The target is an ArnR1-like winged helix-turn-helix domain-containing protein from a Deltaproteobacteria bacterium, or possibly one domain of it. The site spans helices and neighbouring strands and loops, mixing hydrophobic and charged side chains.

Target sequence: MGTDIHAARRGLLKFIAKQGGSIPMRELHTHSLVFYQAGHQAFSQIMEGLVADALVAFDEGVFLLTDKGRAALDREEGEER

The binder is an antibody Fv, numbered sequentially along each chain.

Starting sequence: VH: QVQLQHSGGGLEQPGGSLRISCAASGFSVSLYSMSWVRQAPGKGLQWVSTIRVIGGKTHYADSVRGRFTVSRDTSKNMVYLQMNSLRVEDTALYYCVKHQFGRDFWGQGTLVTVSS VL: DIQMTQSPATLSVSPGETVTLSCRASQSVSDRVAWYRHKAGQAPMILVSGAFPRLSGAPARFSGSGYGTEFTLTITSLQSEDFAVYYCLQYGQYPRTFGQGTKVEVK

A model of the two together, with the target as the first chain:
């Protein structure tokens, strides 16, 4: 599989934030496939990891960015400057 | 691994109260929507209640609204169903359900019997 | 509340057959229908859900179709574990409601 799991994980988390902290699963899965070639299995693994790390929550078909997830992204943006 | 362990079932009289519990391991109950589903003897499945992630918002089947309260305790990783004003028709096997990305996980259920 | 009506009530079939189970909603639920298999003595198992692309967990022989008020579950090449009761669930609005079930039994 040619999927860079670390890049996809970071990209999906950033994309949830870019959508205002909330995105339907179908929409995030499409983004994962198109931009990271992360299909069903890889997407599920990545998102389970993000929820396990409490960066994301899953509510009625929607992924939600948590306060911890927002803080992690803000920290990374500061370091990239 | 995801595990959902039930407790608190038993026998009650009509008009009584009972709290049933679901102990979760392998995930945080605060990060997923959780539901209670029941099956009365010889009957099909009936959704009872859901507690959402957003705002802890709760929803109930018409037959239990006003009598049952779903809640969770994040520090103990528990989901509860407080059942008040019990009726004979509340007799059922009660399942705790974790909802995950187009898949869910079910506990083995706890039996609640309401009879005089 | 949305009523979910399943048909047939009972289906007698042989292993290896392909079957189609039906579920009708009393009003539109868009694609928000899930299907469950429930074997006696076990917890129900979700097989398909219209709002979630297939992600993992369910055997490929199960496929769901439908939008609005008419929904089907197709089971290709029935296995021994597939002789069970099947439920559809709408989750398009609260309260969530199950159909009354279809029993699939060995001929």
């Amino acid at each position: 599989m040619g999927t860079d799991i670390h890049a996809a994980r970071r990209g999906l988390l950033k994309f949830i934030a870019k959508q205002g902290g909330s995105i339907p699963m179908r929409e995030l899965h499409t983004h994962s496939l198109v931009f990271y070639q992360a299909g069903h299995q890889a997407f599920s693994q990545i998102m389970e990891g993000l929820v396990a790390d409490a960066l994301v929550a899953f509510d009625e078909g929607v992924f939600l960015l948590t306060d911890k997830g927002r803080a992690a992204l803000d920290r990374e943006e500061g370091e990239e400057r | 691994q995801v595990q959902l362990q039930h407790s608190g079932g038993g026998l009650e009289q009509p008009g009584g109260s009972l709290r049933i519990s679901c102990a979760a391991s392998g995930f945080s109950v605060s990060l997923y929507s959780m539901s209670w589903v029941r099956q009365a003897p010889g009957k099909g499945l009936q959704w009872v209640s859901t507690i959402r992630v957003i705002g802890g918002k709760t929803h109930y089947a018409d037959s239990v609204r006003g009598r049952f309260t779903v809640s969770r305790d994040t520090s103990k990783n528990m989901v509860y169903l407080q059942m008040n004003s019990l009726r004979v028709e509340d007799t059922a096997l009660y399942y705790c359900v974790k909802h995950q990305f187009g898949r869910d996980f079910w506990g083995q259920g706890t039996l609640v019997t309401v009879s005089s | 509340d949305i009523q979910m009506t399943q048909s047939p009530a009972t289906l007698s079939v042989s292993p290896g057959e392909t079957v189609t189970l039906s579920c009708r909603a009393s009003q539109s639920v868009s694609d928000r229908v899930a299907w469950y298999r429930h074997k006696a003595g076990q917890a129900p198992m979700i097989l398909v859900s219209g709002a979630f692309p297939r992600l993992s967990g369910a055997p490929a022989r199960f496929s769901g179709s439908g939008y609005g008020t008419e929904f089907t579950l197709t089971i290709t090449s029935l296995q021994s574990e597939d002789f069970a009761v099947y439920y559809c669930l709408q989750y398009g609005q609260y309260p969530r409601t199950f159909g009354q079930g279809t029993k699939v039994e060995v001929k």

All structures and effects on binding are computed rather than measured, each outcome reflecting how a predicted interface is judged.

The first candidate pairs heavy-chain R52E with light-chain A51Y, and prediction places it far below the parent sequence, the best design so far. Heavy-chain Arg52 forms a salt bridge with target Asp59 and lies against Glu60, while light-chain Ala51 only grazes target Arg26. The edited binder has no reliable pose. Repulsion between the new glutamate and the two target acids is plausible, although the edits are not separated.

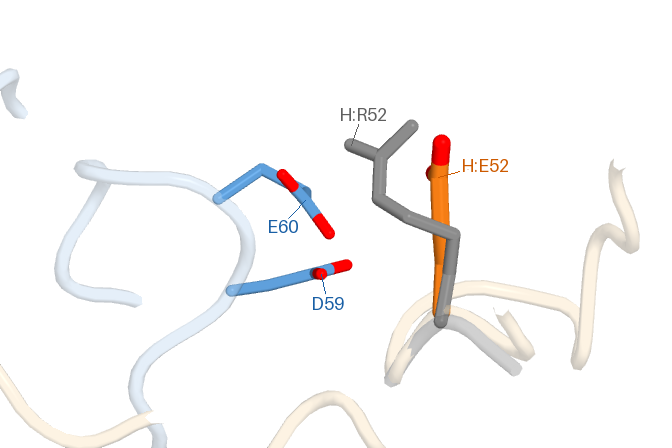
Heavy-chain R52E beside target Asp59 and Glu60, with the old side chain gray, the new one orange and target residues blue. Only one of the repeated predictions is pictured each time, with dashes for its possible hydrogen bonds; the text counts only contacts that most of the models share.

The heavy-chain V53K candidate is predicted to be a far worse binder than the parent sequence. Valine rests against target Asp59 and Leu64, and its backbone hydrogen-bonds to Asp59. With lysine, the complex cannot be modelled with confidence. Despite the nearby acid, a long, charged side chain probably fits poorly here.

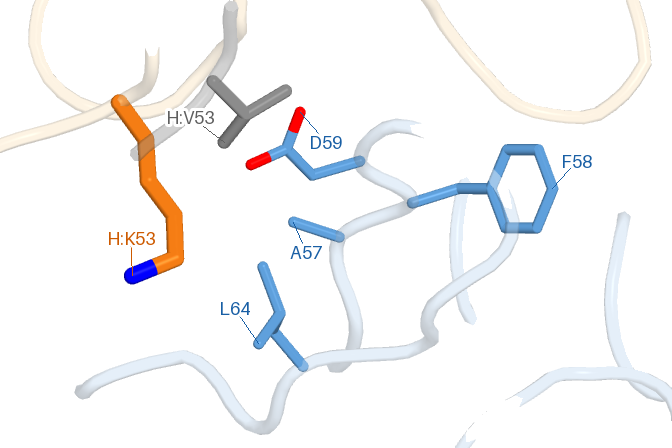
Heavy-chain V53K with target Ala57, Phe58, Asp59 and Leu64.

For heavy-chain L31Y, the computed effect on binding is negative. Leucine touches target Val51, Ala54 and Ala57. Tyrosine keeps both alanines and a backbone hydrogen bond with target Phe58, but loses Val51. Its ring may be too bulky for this spot.

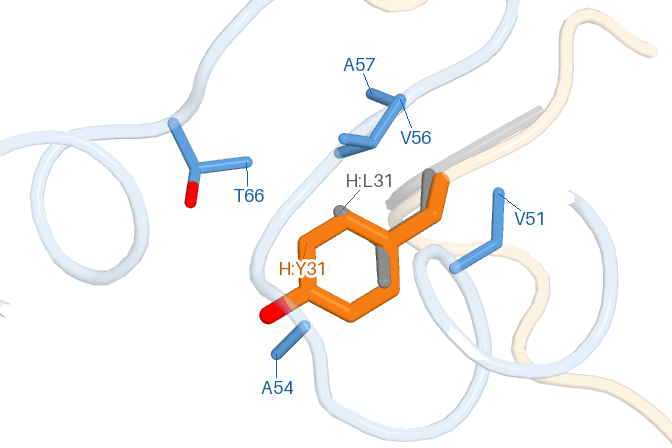
Heavy-chain L31Y near target Val51, Ala54 and Ala57.

Light-chain F52P produces roughly equivalent predicted binding, and the parent sequence stays. Phenylalanine meets target Met25, Phe58 and Gly61, whereas proline leans on target Arg26. The aromatic ring appears dispensable in this setting, perhaps because the new contact compensates.

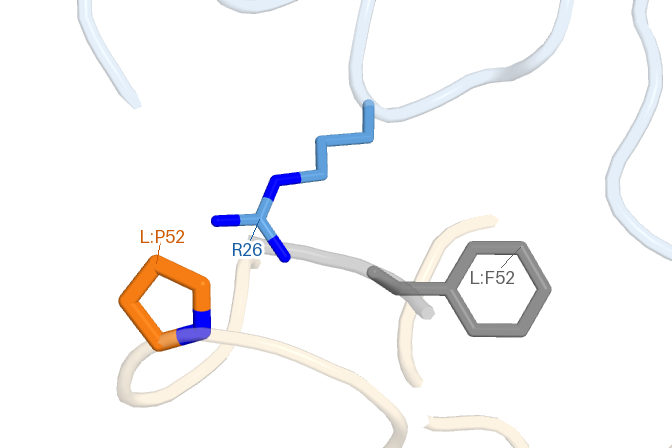
Light-chain F52P beside target Arg26, with the old binder laid onto the new pose.

A candidate carrying heavy-chain V53G and light-chain F52W is expected to underperform the parent sequence by a wide margin. Glycine gives up valine's hold on target Asp59 and Leu64, while tryptophan lies against target Met25, His29, His40 and Phe43. The pose shifts, and although new contacts form elsewhere, heavy-chain Leu31 loses its hydrophobic packing. Neither edit can be blamed alone.

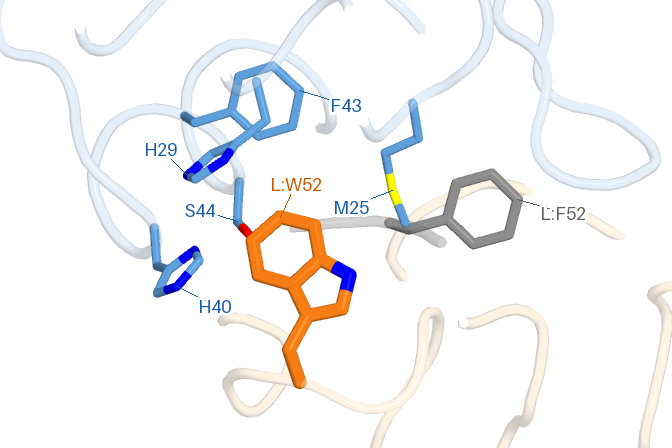
Light-chain F52W among target Met25, His29, His40 and Phe43, with the old binder laid onto the new pose.

Heavy-chain V53P with I54G is a predicted regression. Both original residues touch target Leu64 and make backbone hydrogen bonds to Asp59. Proline, which has no backbone NH to donate, retains only packing against Asp59, and glycine makes no lasting contact. Heavy-chain Ser33 also loses its backbone bond with target Phe58 while gaining a bond to Glu60. Together the edits seem to loosen the grip on this strand.

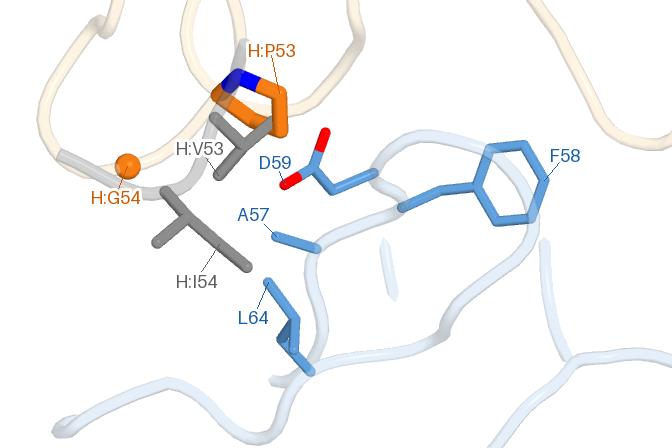
Heavy-chain V53P and I54G with target Ala57, Phe58, Asp59 and Leu64.

Modelling heavy-chain I54Y with light-chain L55S places the pair below the parent sequence. Tyrosine still reaches target Leu64 but lacks isoleucine's backbone bond to Asp59. Serine abandons leucine's contacts with target Met25, His40 and Phe43, and light-chain Arg54 loses its backbone bond to His40. Lost hydrophobic burial could contribute, though either edit may be responsible.

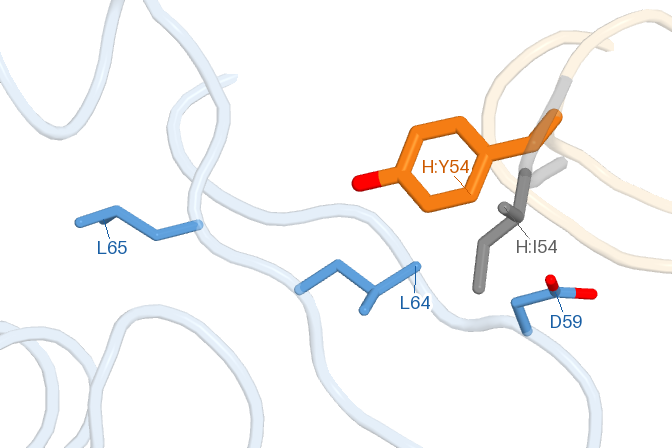
Heavy-chain I54Y near target Asp59, Leu64 and Leu65.

The light-chain Y91H candidate is predicted to be a better binder, and becomes the parent sequence. Neither tyrosine nor histidine touches the target consistently, and the backbone bond from light-chain Arg54 to target His40 disappears. The contacts do not explain this gain.

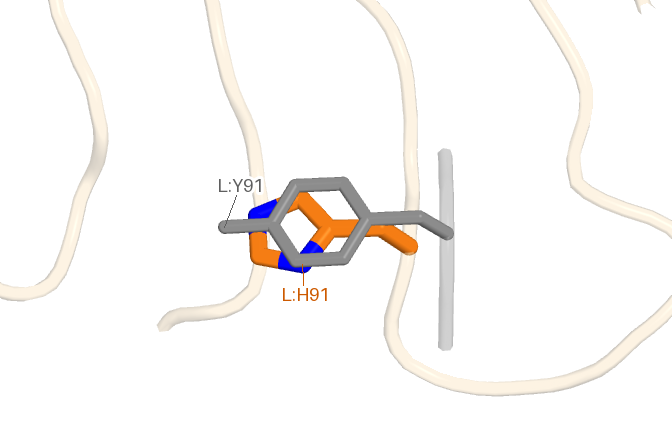
Light-chain Y91H, with no target residue close enough to draw.

Heavy-chain G102L, computed against this new parent sequence, is negative for binding. Glycine just brushes target Met25, while leucine settles against target His40. An added contact need not help: in this pose, the loop may prefer glycine's small size or flexibility.

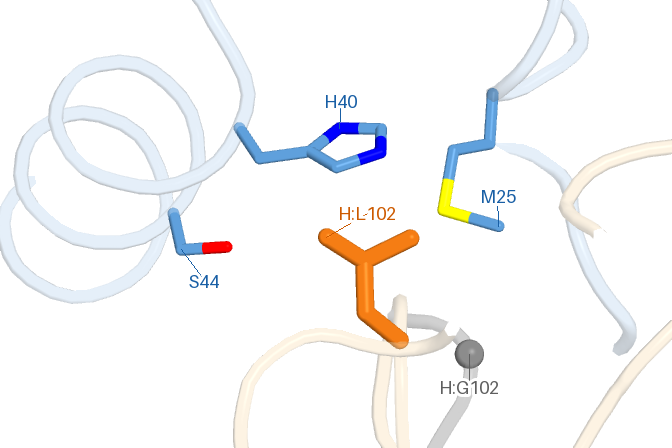
Heavy-chain G102L with target Met25, His40 and Ser44.

Light-chain R96Y gives about the same predicted binding and is not kept. Arginine's salt bridge with target Glu60 becomes a hydrogen bond and packing from tyrosine, suggesting that a neutral donor can stand in for the positive charge.

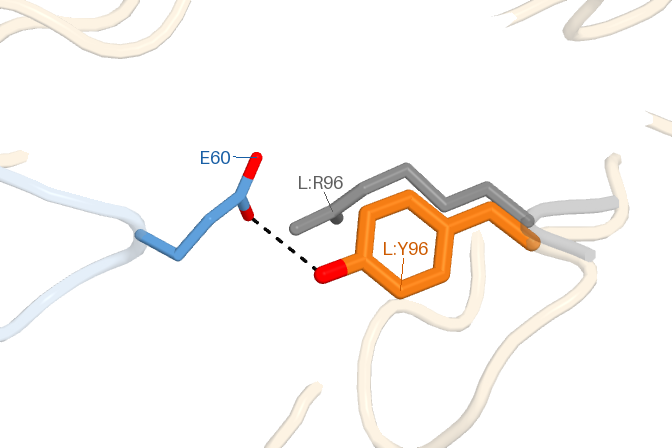
Light-chain R96Y beside target Glu60.

With light-chain Y94E, the binder falls far short of the parent sequence in modelled binding. Tyrosine hydrogen-bonds to target Glu60, whereas glutamate finds no stable partner. Heavy-chain Ser33 also loses its bonds to the backbone of target Phe58 and Glu60, though it gains one to Asp59. Replacing a donor with a negative charge beside an acid is the likely cost.

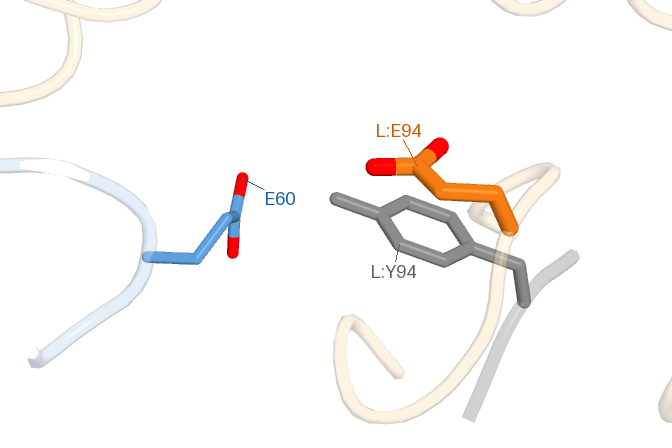
Light-chain Y94E beside target Glu60.

Heavy-chain L31D with G102L is a predicted improvement, and both edits are carried forward. The pose shifts. Aspartate keeps only the contact with target Ala54, and heavy-chain residues 31 and 33 lose their backbone pairing with target Phe58. In exchange, heavy-chain Tyr32 hydrogen-bonds to the backbone of target Val51 and Ala52, and the backbone of heavy-chain Leu102 bonds to target Glu48. Since G102L alone is unfavourable, its effect may depend on the pose. L31D is not tried alone, so whether it would suffice is unknown.

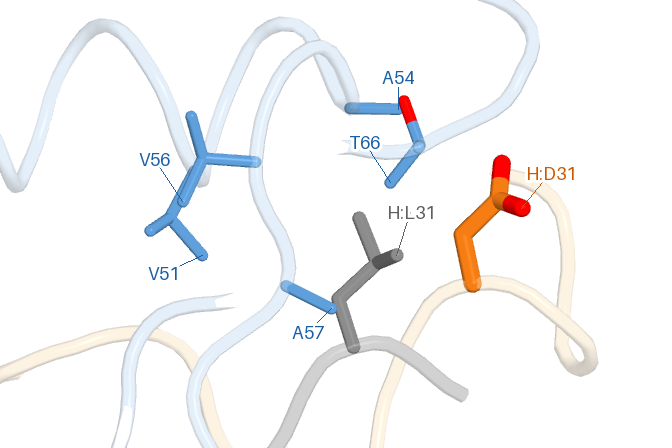
Heavy-chain L31D near target Val51, Ala54 and Ala57.

Prediction puts light-chain A51G about level with the updated parent sequence, which stands. Alanine and glycine both merely skim target His40, so the methyl group seems to contribute little.

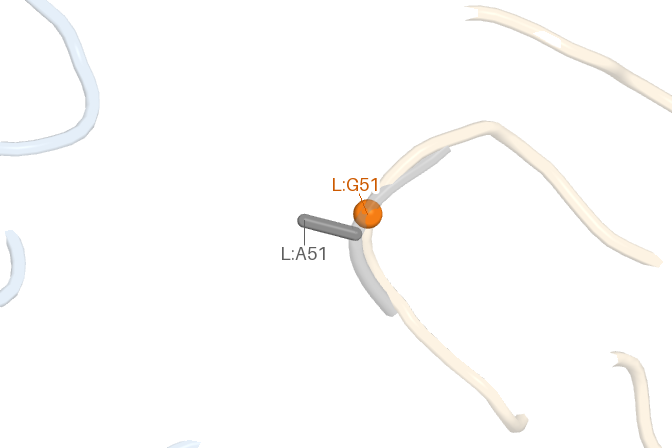
Light-chain A51G, with no target residue close enough to draw.

The heavy-chain F101L candidate is expected to be a far worse binder. Phenylalanine nestles among target Met25, Ser44, Met47, Glu48, Val51, Phe58 and Phe63. Leucine no longer reaches Met25, Ser44 or Val51, and the backbone bonds from heavy-chain residues 101 and 103 to target Glu48 vanish. Hydrophobicity alone appears insufficient, as this pocket probably needs the broad ring to fill it.

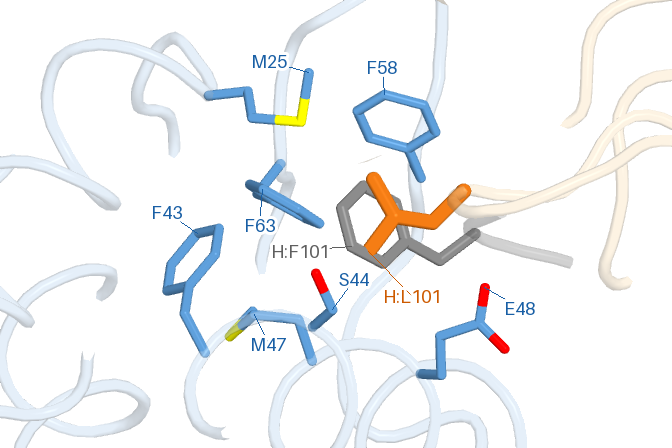
Heavy-chain F101L among target Met25, Met47, Glu48, Phe58 and Phe63.

For heavy-chain V53A, the computed outcome is strongly negative. In the shifted pose, valine lies against target Ala57 and Asp59. Alanine holds neither, and neighbouring heavy-chain Ile54 also loses Asp59. Valine's branched shape likely helps seat this part of the loop.

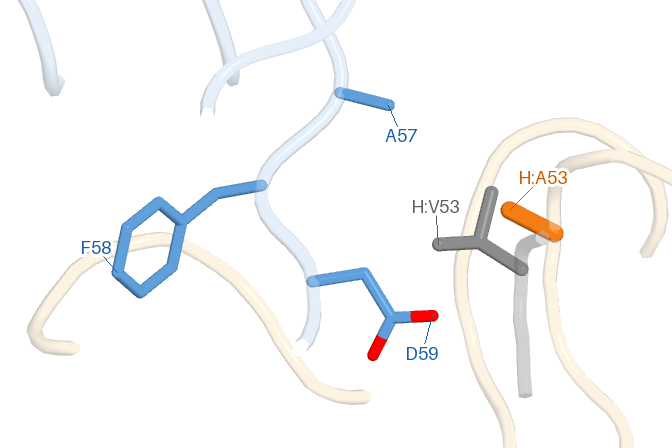
Heavy-chain V53A with target Ala57, Phe58 and Asp59.

The best design overall carries heavy-chain L31D and G102L with light-chain Y91H. Its interface is confidently modelled, and it is predicted to bind far better than the starting design.

Final sequence: VH: QVQLQHSGGGLEQPGGSLRISCAASGFSVSDYSMSWVRQAPGKGLQWVSTIRVIGGKTHYADSVRGRFTVSRDTSKNMVYLQMNSLRVEDTALYYCVKHQFLRDFWGQGTLVTVSS VL: DIQMTQSPATLSVSPGETVTLSCRASQSVSDRVAWYRHKAGQAPMILVSGAFPRLSGAPARFSGSGYGTEFTLTITSLQSEDFAVYYCLQHGQYPRTFGQGTKVEVK

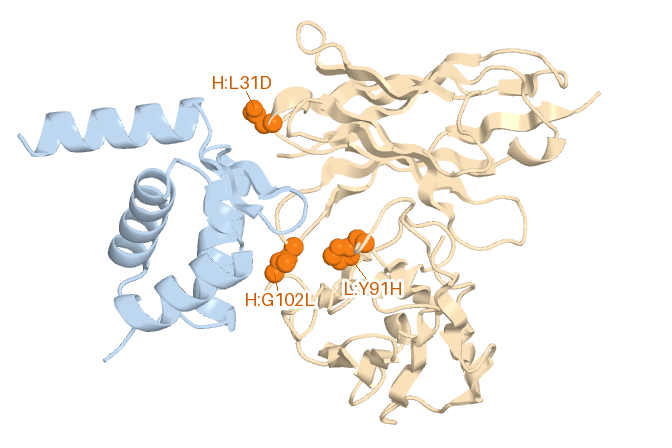
The final complex, with the target pale blue, the binder pale orange and side chains that differ from the start as orange spheres.

Against this target, the predictions favour phenylalanine at heavy-chain 101 for the hydrophobic pocket, and branched hydrophobic residues at heavy-chain 53 and 54 against target Ala57, Asp59 and Leu64. The target's acids call for positive charges or hydrogen-bond donors: heavy-chain Arg52 for Asp59, light-chain Tyr94 for Glu60, and heavy-chain Gln100 with the backbone that follows it for Glu48. Light-chain Asp31 answers target Arg26.

The predictions also favour histidine at light-chain 91 and the pairing of heavy-chain Asp31 with Leu102, while light-chain 51, 52 and 96 each tolerate the single edit tried there. They argue against placing acids opposite target Asp59 and Glu60, shrinking heavy-chain Phe101, or making heavy-chain Val53 smaller or charged.